Interviewer: The target is a DUF6285 domain-containing protein from unclassified Rhodospirillales, possibly just one domain. Its site is mostly helical, with hydrophobic side chains among arginines.

Target sequence: MRPKPSAGELLEIARKTLRGDLLAALPEGRRYEALMAANAIAIAGRVLERGEAPEREELASLARLMGEKDSAIPPDLFSPAEAGFAKAGPATVRERLGILYNRLCDELRAGKIVPGGSRHRAVFAHLRRTALDRLRESNPKALPDG

Starting minibinder: MSLLEKLFELFEKEKGEYFFLFILDLLNNPDYDYKKAREILKEFYRQAKKSIEEAKKEGREVDPKEEKAFEDFKIAVFANFAIED

Predicted complex (target, then binder):
């Protein structure tokens, strides 16, 4: 059993130490660099807290979006049913995301995602939602008010 | 067509309907230099933000479609290029 503080708690301690006494001790011309480091620690902490769930949800959503077009994807890259995606490891999840996104880009380059069409709206909604979810980790301040 | 010309087209003519797909395609294009693209996107964001903020500060109306396009551009770029504002 790993000891306390947890990895997330250790990152928060480091961030607070950097933003507090260490930041105050730095020359003013060096404080921006320290704030950038503290921000990187905050991002890492948010990624750690959320774990793998966001990417697994992204894969499930993308696979459903692409399922009408996935007949050429080898069966061993997808578990039958959505439960298989939920149990895939992180490297396998990213590999599958890459394959599906490359296929989506092929559709775009072939002119198959027509402006104003239902496919375009579905793809837009998926990409916007997943981008907003990534912002919760990388830059919550960039999230829209509404 | 250069990246800047494409961004202008996406913002002005398409009102941001293709920003997410454009960014996805850019990230999956082996011919694009990620670091160079990231800097161009940052600069375009700053210029667009400044233009909208100046219009609001001076009491000029901003087209709601243009404001939405700017918001979608911000989301697409910051989420995919790890940019700080």
């Amino acid at each position: 059993m790993r000891p306390k503080p947890s990895a997330g708690e250790l990152l928060e301690i480091a961030r607070k130490t950097l933003r507090g006494d260490l930041l105050a001790a730095l020359p003013e011309g060096r404080r921006y660099e320290a704030l950038m480091a503290a921000n990187a620690i905050a991002i890492a902490g948010r990624v750690l807290e959320r774990g793998e769930a966001p990417e697994r949800e992204e894969l499930a959503s993308l696979a459903r979006l692409m399922g009408e077009k996935d007949s050429a994807i080898p069966p061993d890259l997808f578990s039958p049913a959505e439960a298989g995606f939920a149990k895939a490891g992180p490297a396998t999840v990213r590999e599958r995301l890459g394959i599906l996104y490359n296929r989506l880009c092929d559709e775009l380059r072939a002119g198959k995602i027509v402006p104003g069409g239902s496919r375009h709206r579905a793809v837009f909604a998926h990409l916007r939602r997943t981008a907003l979810d990534r912002l919760r980790e990388s830059n919550p301040k960039a999230l829209p008010d509404g | 067509m250069s990246l800047l010309e494409k961004l202008f087209e996406l913002f002005e003519k398409e009102k941001g309907e293709y920003f997410f797909l454009f960014i996805l395609d850019l990230l999956n294009n082996p011919d694009y230099d990620y670091k160079k693209a990231r800097e161009i996107l940052k600069e375009f964001y700053r210029q667009a933000k400044k233009s909208i903020e100046e219009a609001k500060k001076e009491g000029r109306e901003v087209d709601p479609k243009e404001e939405k396009a700017f918001e979608d551009f911000k989301i697409a770029v910051f989420a995919n290029f790890a940019i700080e504002d």

How do they meet?

Designer: Mainly through binder helices 2 and 4. The structures are modeled, so every effect on binding is a prediction rather than a measurement. Residues numbered above 100 are the target's; others are the binder's unless I specify.

Interviewer: What does E17A/D72E do?

Designer: E17 has a backbone hydrogen bond with H120, and D72 a salt bridge with R128. The variant ranks far worse than the start. A17 touches H120 and F124 and E72 keeps the bridge, but Y18, L21 and L24 lose contacts, suggesting helix 2 shifts.

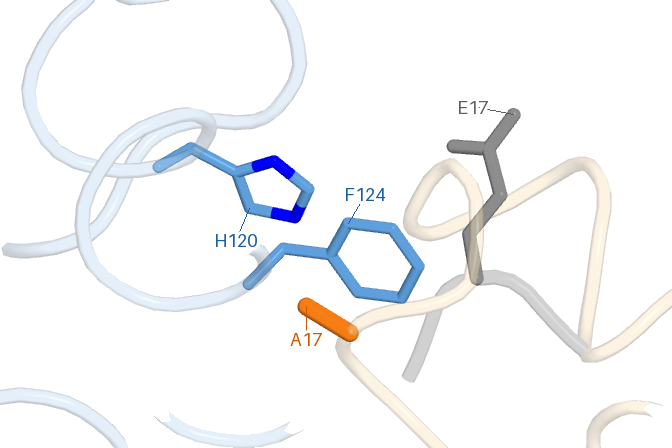
E17A beside H120 and F124, overlaid with the old side chain gray, the new orange and target residues blue. Each close-up shows one of several predicted models, with close polar atoms joined by dashes; the text follows the consensus of the predictions, so the two can differ.

Interviewer: And D72L/A79E?

Designer: D72 pairs with R128, while A79 nestles against A131 and L135. This is expected to hurt badly, and no reliable pose emerges. Losing the bridge or burying a charge could be responsible.

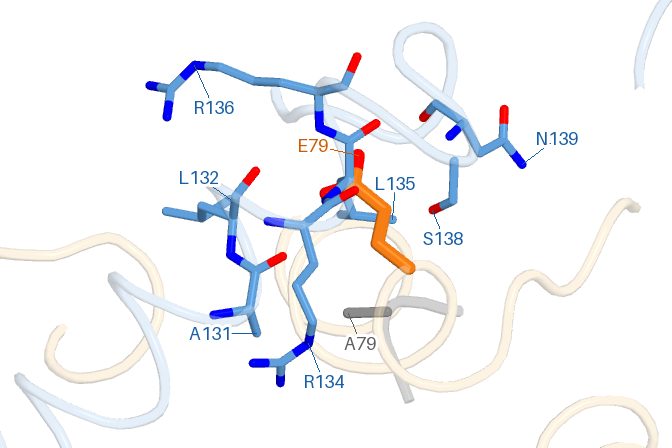
A79E on the earlier pose, near target A131 and L135.

Interviewer: What about F20V/L21M?

Designer: F20 lies against F124, L127, R128 and A131; L21 against L108, I113, V123 and L127. The pair scores far below the start, without a dependable placement. Smaller valine and flexible methionine may fill this hydrophobic patch poorly.

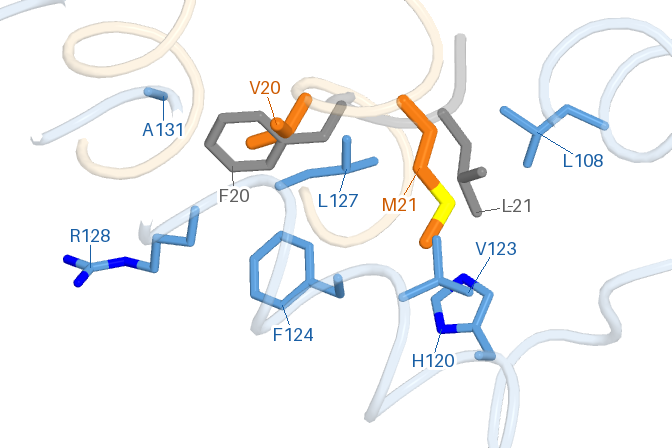
F20V/L21M with target L108, F124 and L127.

Interviewer: How does L24E/E71R/N80L/I83R fare?

Designer: L24 contacts Y101, L104, C105 and L127, and E71 grazes P144. N80 hydrogen-bonds to R134, and I83 has a backbone hydrogen bond with N139. The set is predicted to diminish binding sharply, leaving the pose uncertain. Charge in L24's hydrophobic surroundings is one possible cause.

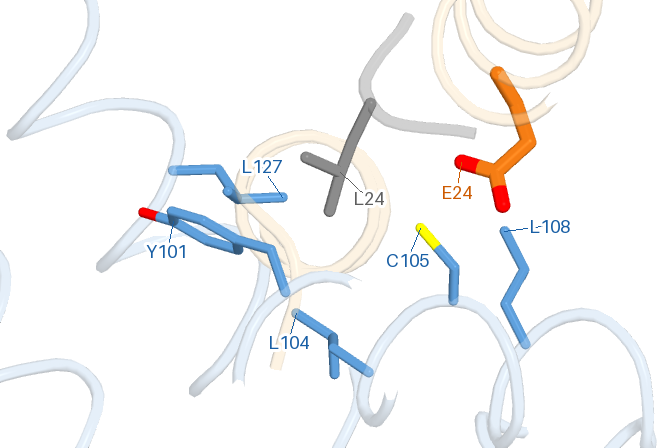
L24E on the earlier pose, among target Y101, L104 and L127.

Interviewer: Suppose we take E17L/D72E?

Designer: The original acids meet H120 and R128. This ranks far worse, with no trustworthy pose to explain why.

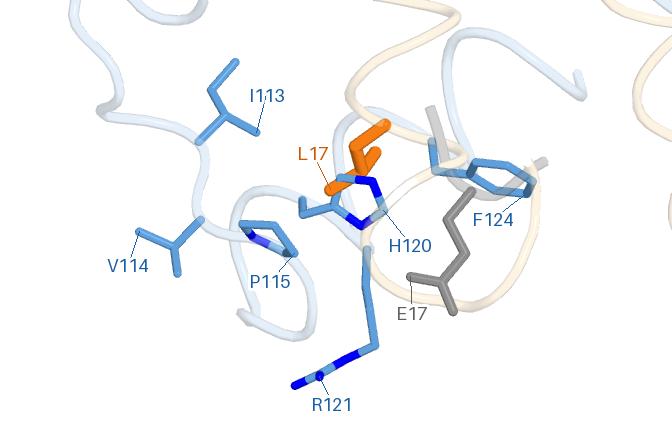
E17L on the earlier pose, near target H120 and F124.

Interviewer: On helix 4, what about E71Q/I75F?

Designer: E71 skims P144, while I75 sits among A131, L132, L135 and P144. The variant scores far below the start. Q71 has no stable contact, F75 misses A131, and K74 loses A142. The ring may be too bulky here.

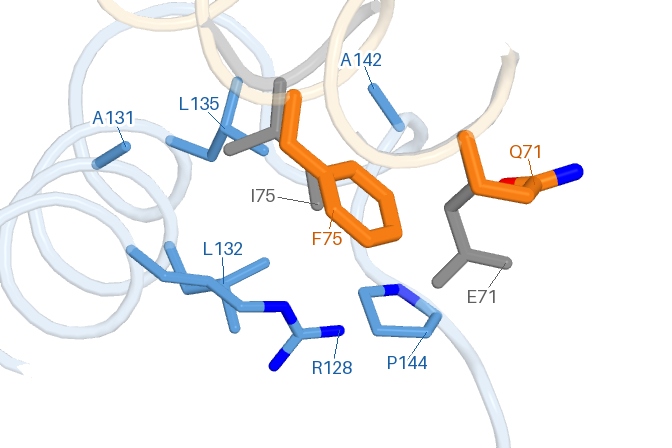
E71Q/I75F with target L132, L135 and P144.

Interviewer: And L21F/D25S?

Designer: L21 occupies the patch around L108; D25 touches L108 and forms a salt bridge with R109. The ranking is about level, so the start remains the working design. F21 trades I113 for H120 and F124, while S25 only brushes C105 and L108. Added packing may offset the lost bridge and lost hydrogen bonds at E17 and Y18.

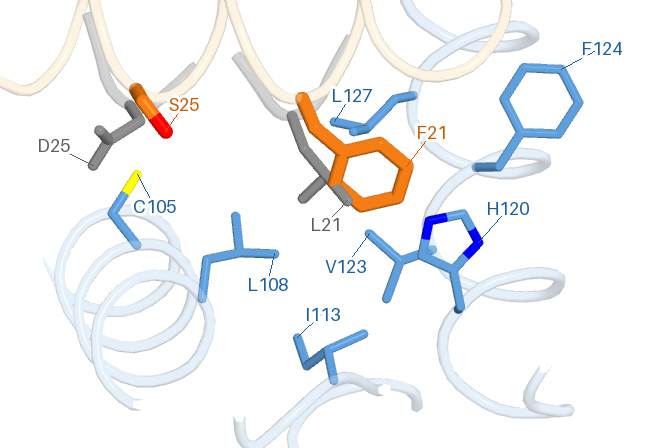
L21F/D25S with target C105, L108, H120 and F124.

Interviewer: What happens with E17Q/F20E?

Designer: E17 bonds with H120, and F20 covers F124 and L127. Replacing them is expected to hurt greatly. No convincing pose results, perhaps because glutamate is costly to bury against hydrophobic side chains.

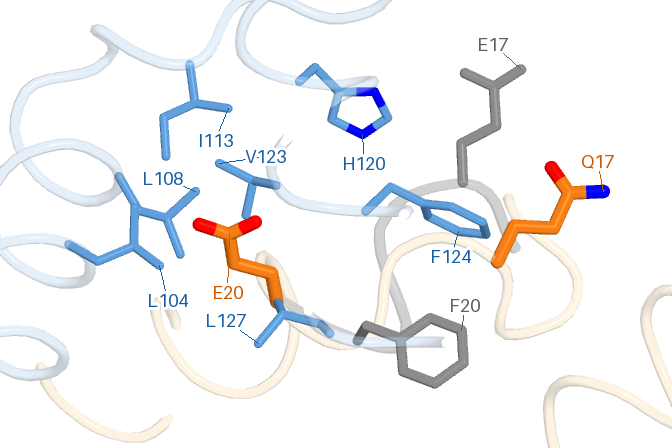
E17Q/F20E on the earlier pose, near target H120, F124 and L127.

Interviewer: How about F20H/L21F/L24F/D72E?

Designer: F20, L21 and L24 surround L127, and D72 pairs with R128. This ranks better and becomes the working design. H20 retains F124 and R128, F21 gains H120 and F124, F24 adds L108, and E72 lies along R128, keeping the bridge. The rings at 21 and 24 may fill the site more fully, though no substitution is isolated.

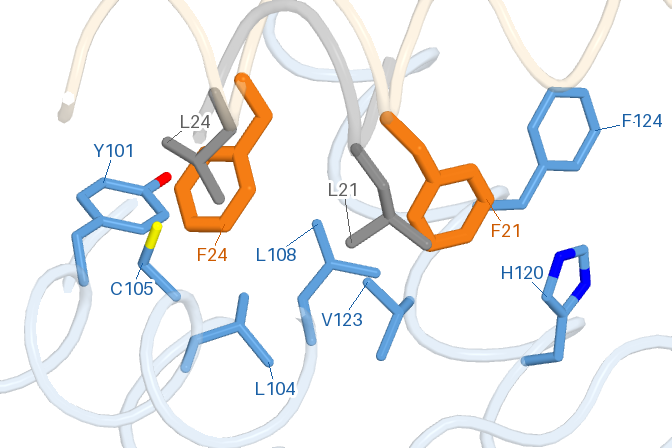
L21F and L24F with target Y101, L108, H120 and F124.

Interviewer: From there, what does E71K/I75N/A79G/E84L do?

Designer: I75 and A79 share A131 and L135; E71 grazes P144, and E84 the target's N39. The variant scores far below the working design. K71 and L84 find no lasting partners, N75 keeps only L132 and L135, and G79 swaps its packing for a backbone hydrogen bond with R134. Thinner hydrophobic contact is a plausible cause.

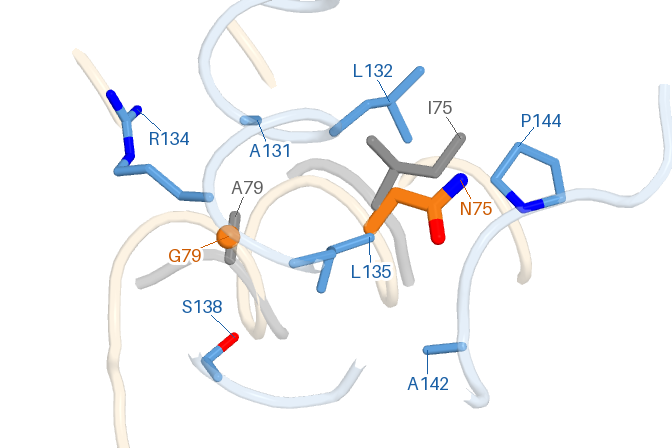
I75N and A79G with target L132, R134 and L135.

Interviewer: And H20L/F21L?

Designer: H20 touches F124 and R128; F21 spans L108, H120, V123, F124 and L127. The pair is predicted to diminish binding substantially. L20 adds L127, but L21 loses L108, suggesting leucine cannot span the patch as the ring does.

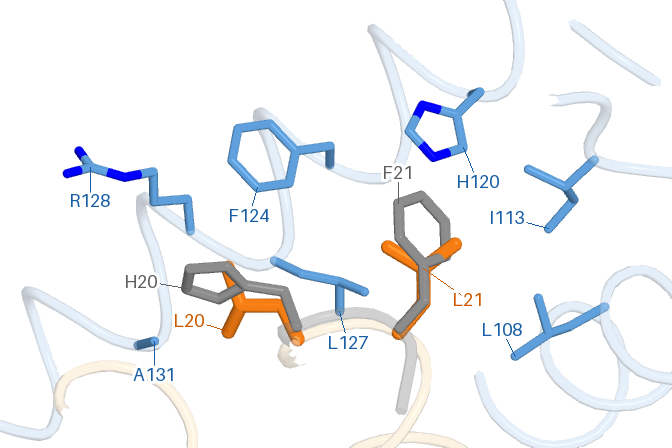
H20L/F21L with target L108, F124 and L127.

Interviewer: What if it becomes E17D/H20L/F21L/D31N?

Designer: Besides those rings, this replaces E17, now resting on F124, and D31, a loop residue without a steady partner. It also ranks far worse. D17 only brushes H120 and F124, and L20 adds L127. L21 keeps L108 but loses L127, while F24 loses L108. Again, packing seems less complete.

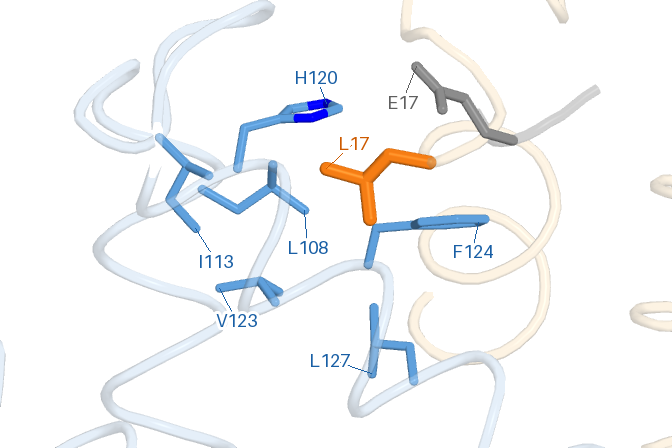
E17L, from the separate E17L/F78K variant, on the earlier pose near target H120 and F124.

Interviewer: And that E17L/F78K variant?

Designer: E17 rests on F124; F78 touches A142 and has a backbone hydrogen bond with S138. This is expected to hurt severely. Without a reliable pose, the contacts cannot assign blame.

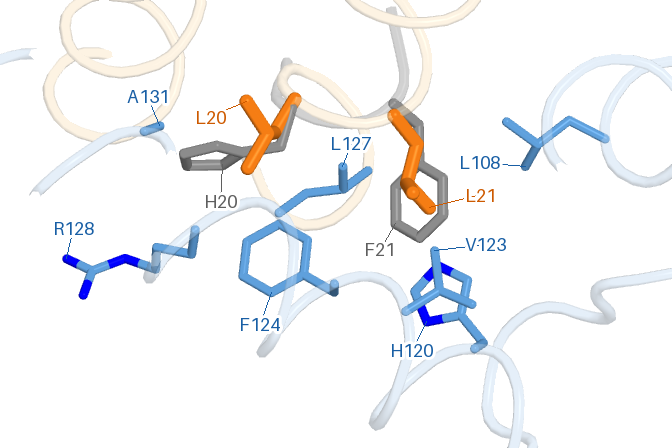
H20L and F21L, from E17D/H20L/F21L/D31N, with target L108, F124 and L127.

Interviewer: What about N28Y/E66L?

Designer: N28 touches C105 and has a backbone hydrogen bond with R109; E66 has no steady target contact. The variant scores above the working design and replaces it. Y28 keeps those contacts and adds Y101 and N102, while L66 stays off the interface. K42 gains a hydrogen bond to target Y32, and F78 reaches N139. Tyrosine plausibly extends the packing, though E66L may contribute.

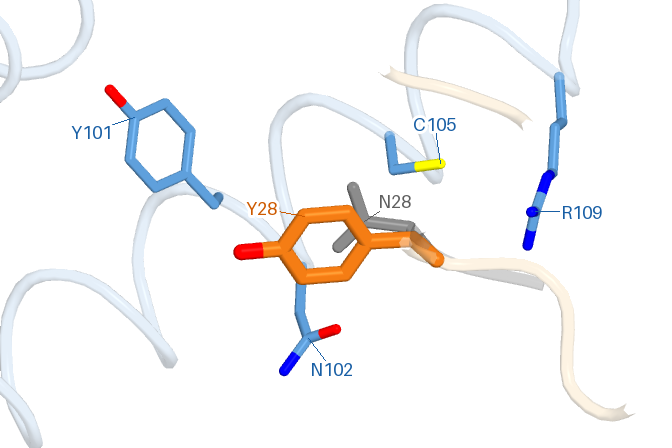
N28Y with target Y101, N102, C105 and R109.

Interviewer: How does Y18R/I83T compare?

Designer: Y18 leans on P115 and H120, and I83 has its backbone bond with N139. This ranks worse. R18 retains only P115 and T83 loses steady contact, so both edges of the interface may loosen.

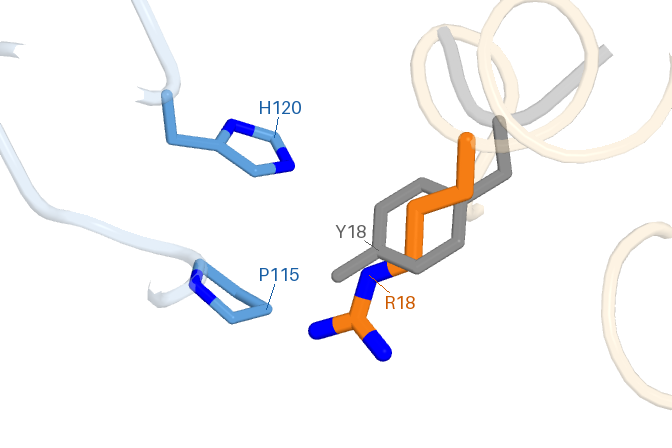
Y18R with target P115 and H120.

Interviewer: And F21L/F78D?

Designer: F21 reaches from L108 to F124, while F78 meets S138, N139 and A142. The pair is predicted to diminish binding greatly. L21 loses L108, D78 scarcely reaches L135 and A142, and I75 loses A131 and L135. Removing both rings probably weakens packing on both helices.

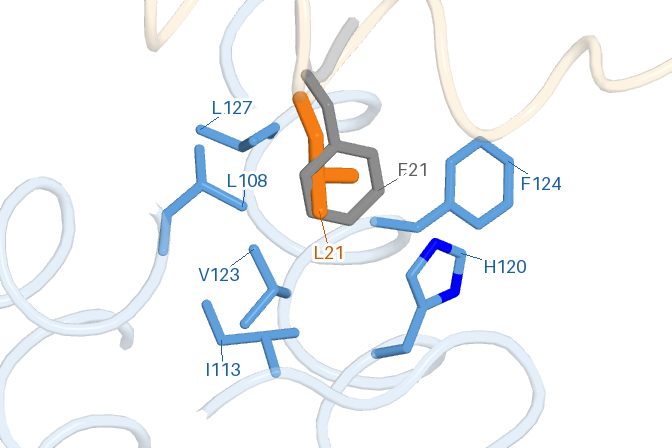
F21L with target L108, H120, F124 and L127.

Interviewer: Which design ranks best overall?

Designer: The one carrying F20H/L21F/L24F/N28Y/E66L/D72E, which scores above the start and has a confidently predicted interface.

Its sequence: MSLLEKLFELFEKEKGEYFHFFIFDLLYNPDYDYKKAREILKEFYRQAKKSIEEAKKEGREVDPKLEKAFEEFKIAVFANFAIED

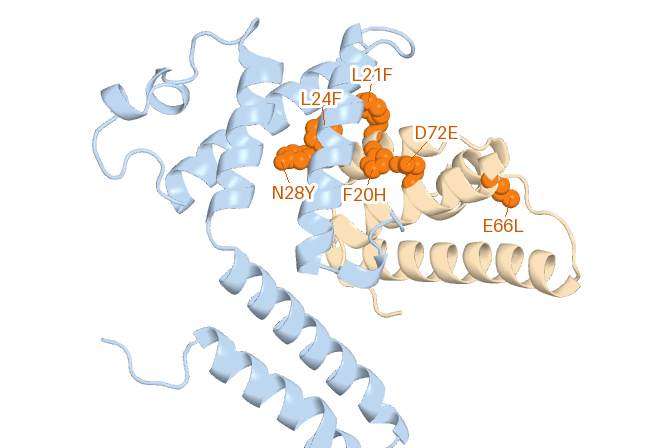
The final complex, target pale blue and binder pale orange, with substituted side chains as orange spheres.

Interviewer: What does this target want from a binder?

Designer: The predictions favor an aromatic face on helix 2: Y18 by P115, H20 against F124, F21 and F24 around L108 and L127, and Y28 reaching Y101. Acids at 25 and 72 pair with R109 and R128, although D25 appears replaceable alongside L21F.

On helix 4, they favor isoleucine at 75 and alanine at 79 against A131 and L135, a ring at 78, and N80 bonding to R134. They argue against charges at 20, 24, 78 or 79, shrinking F21, and bulky or polar replacements for I75. Every variant replacing E17 also ranks far worse. Because the substitutions come in groups, each positional preference is an inference.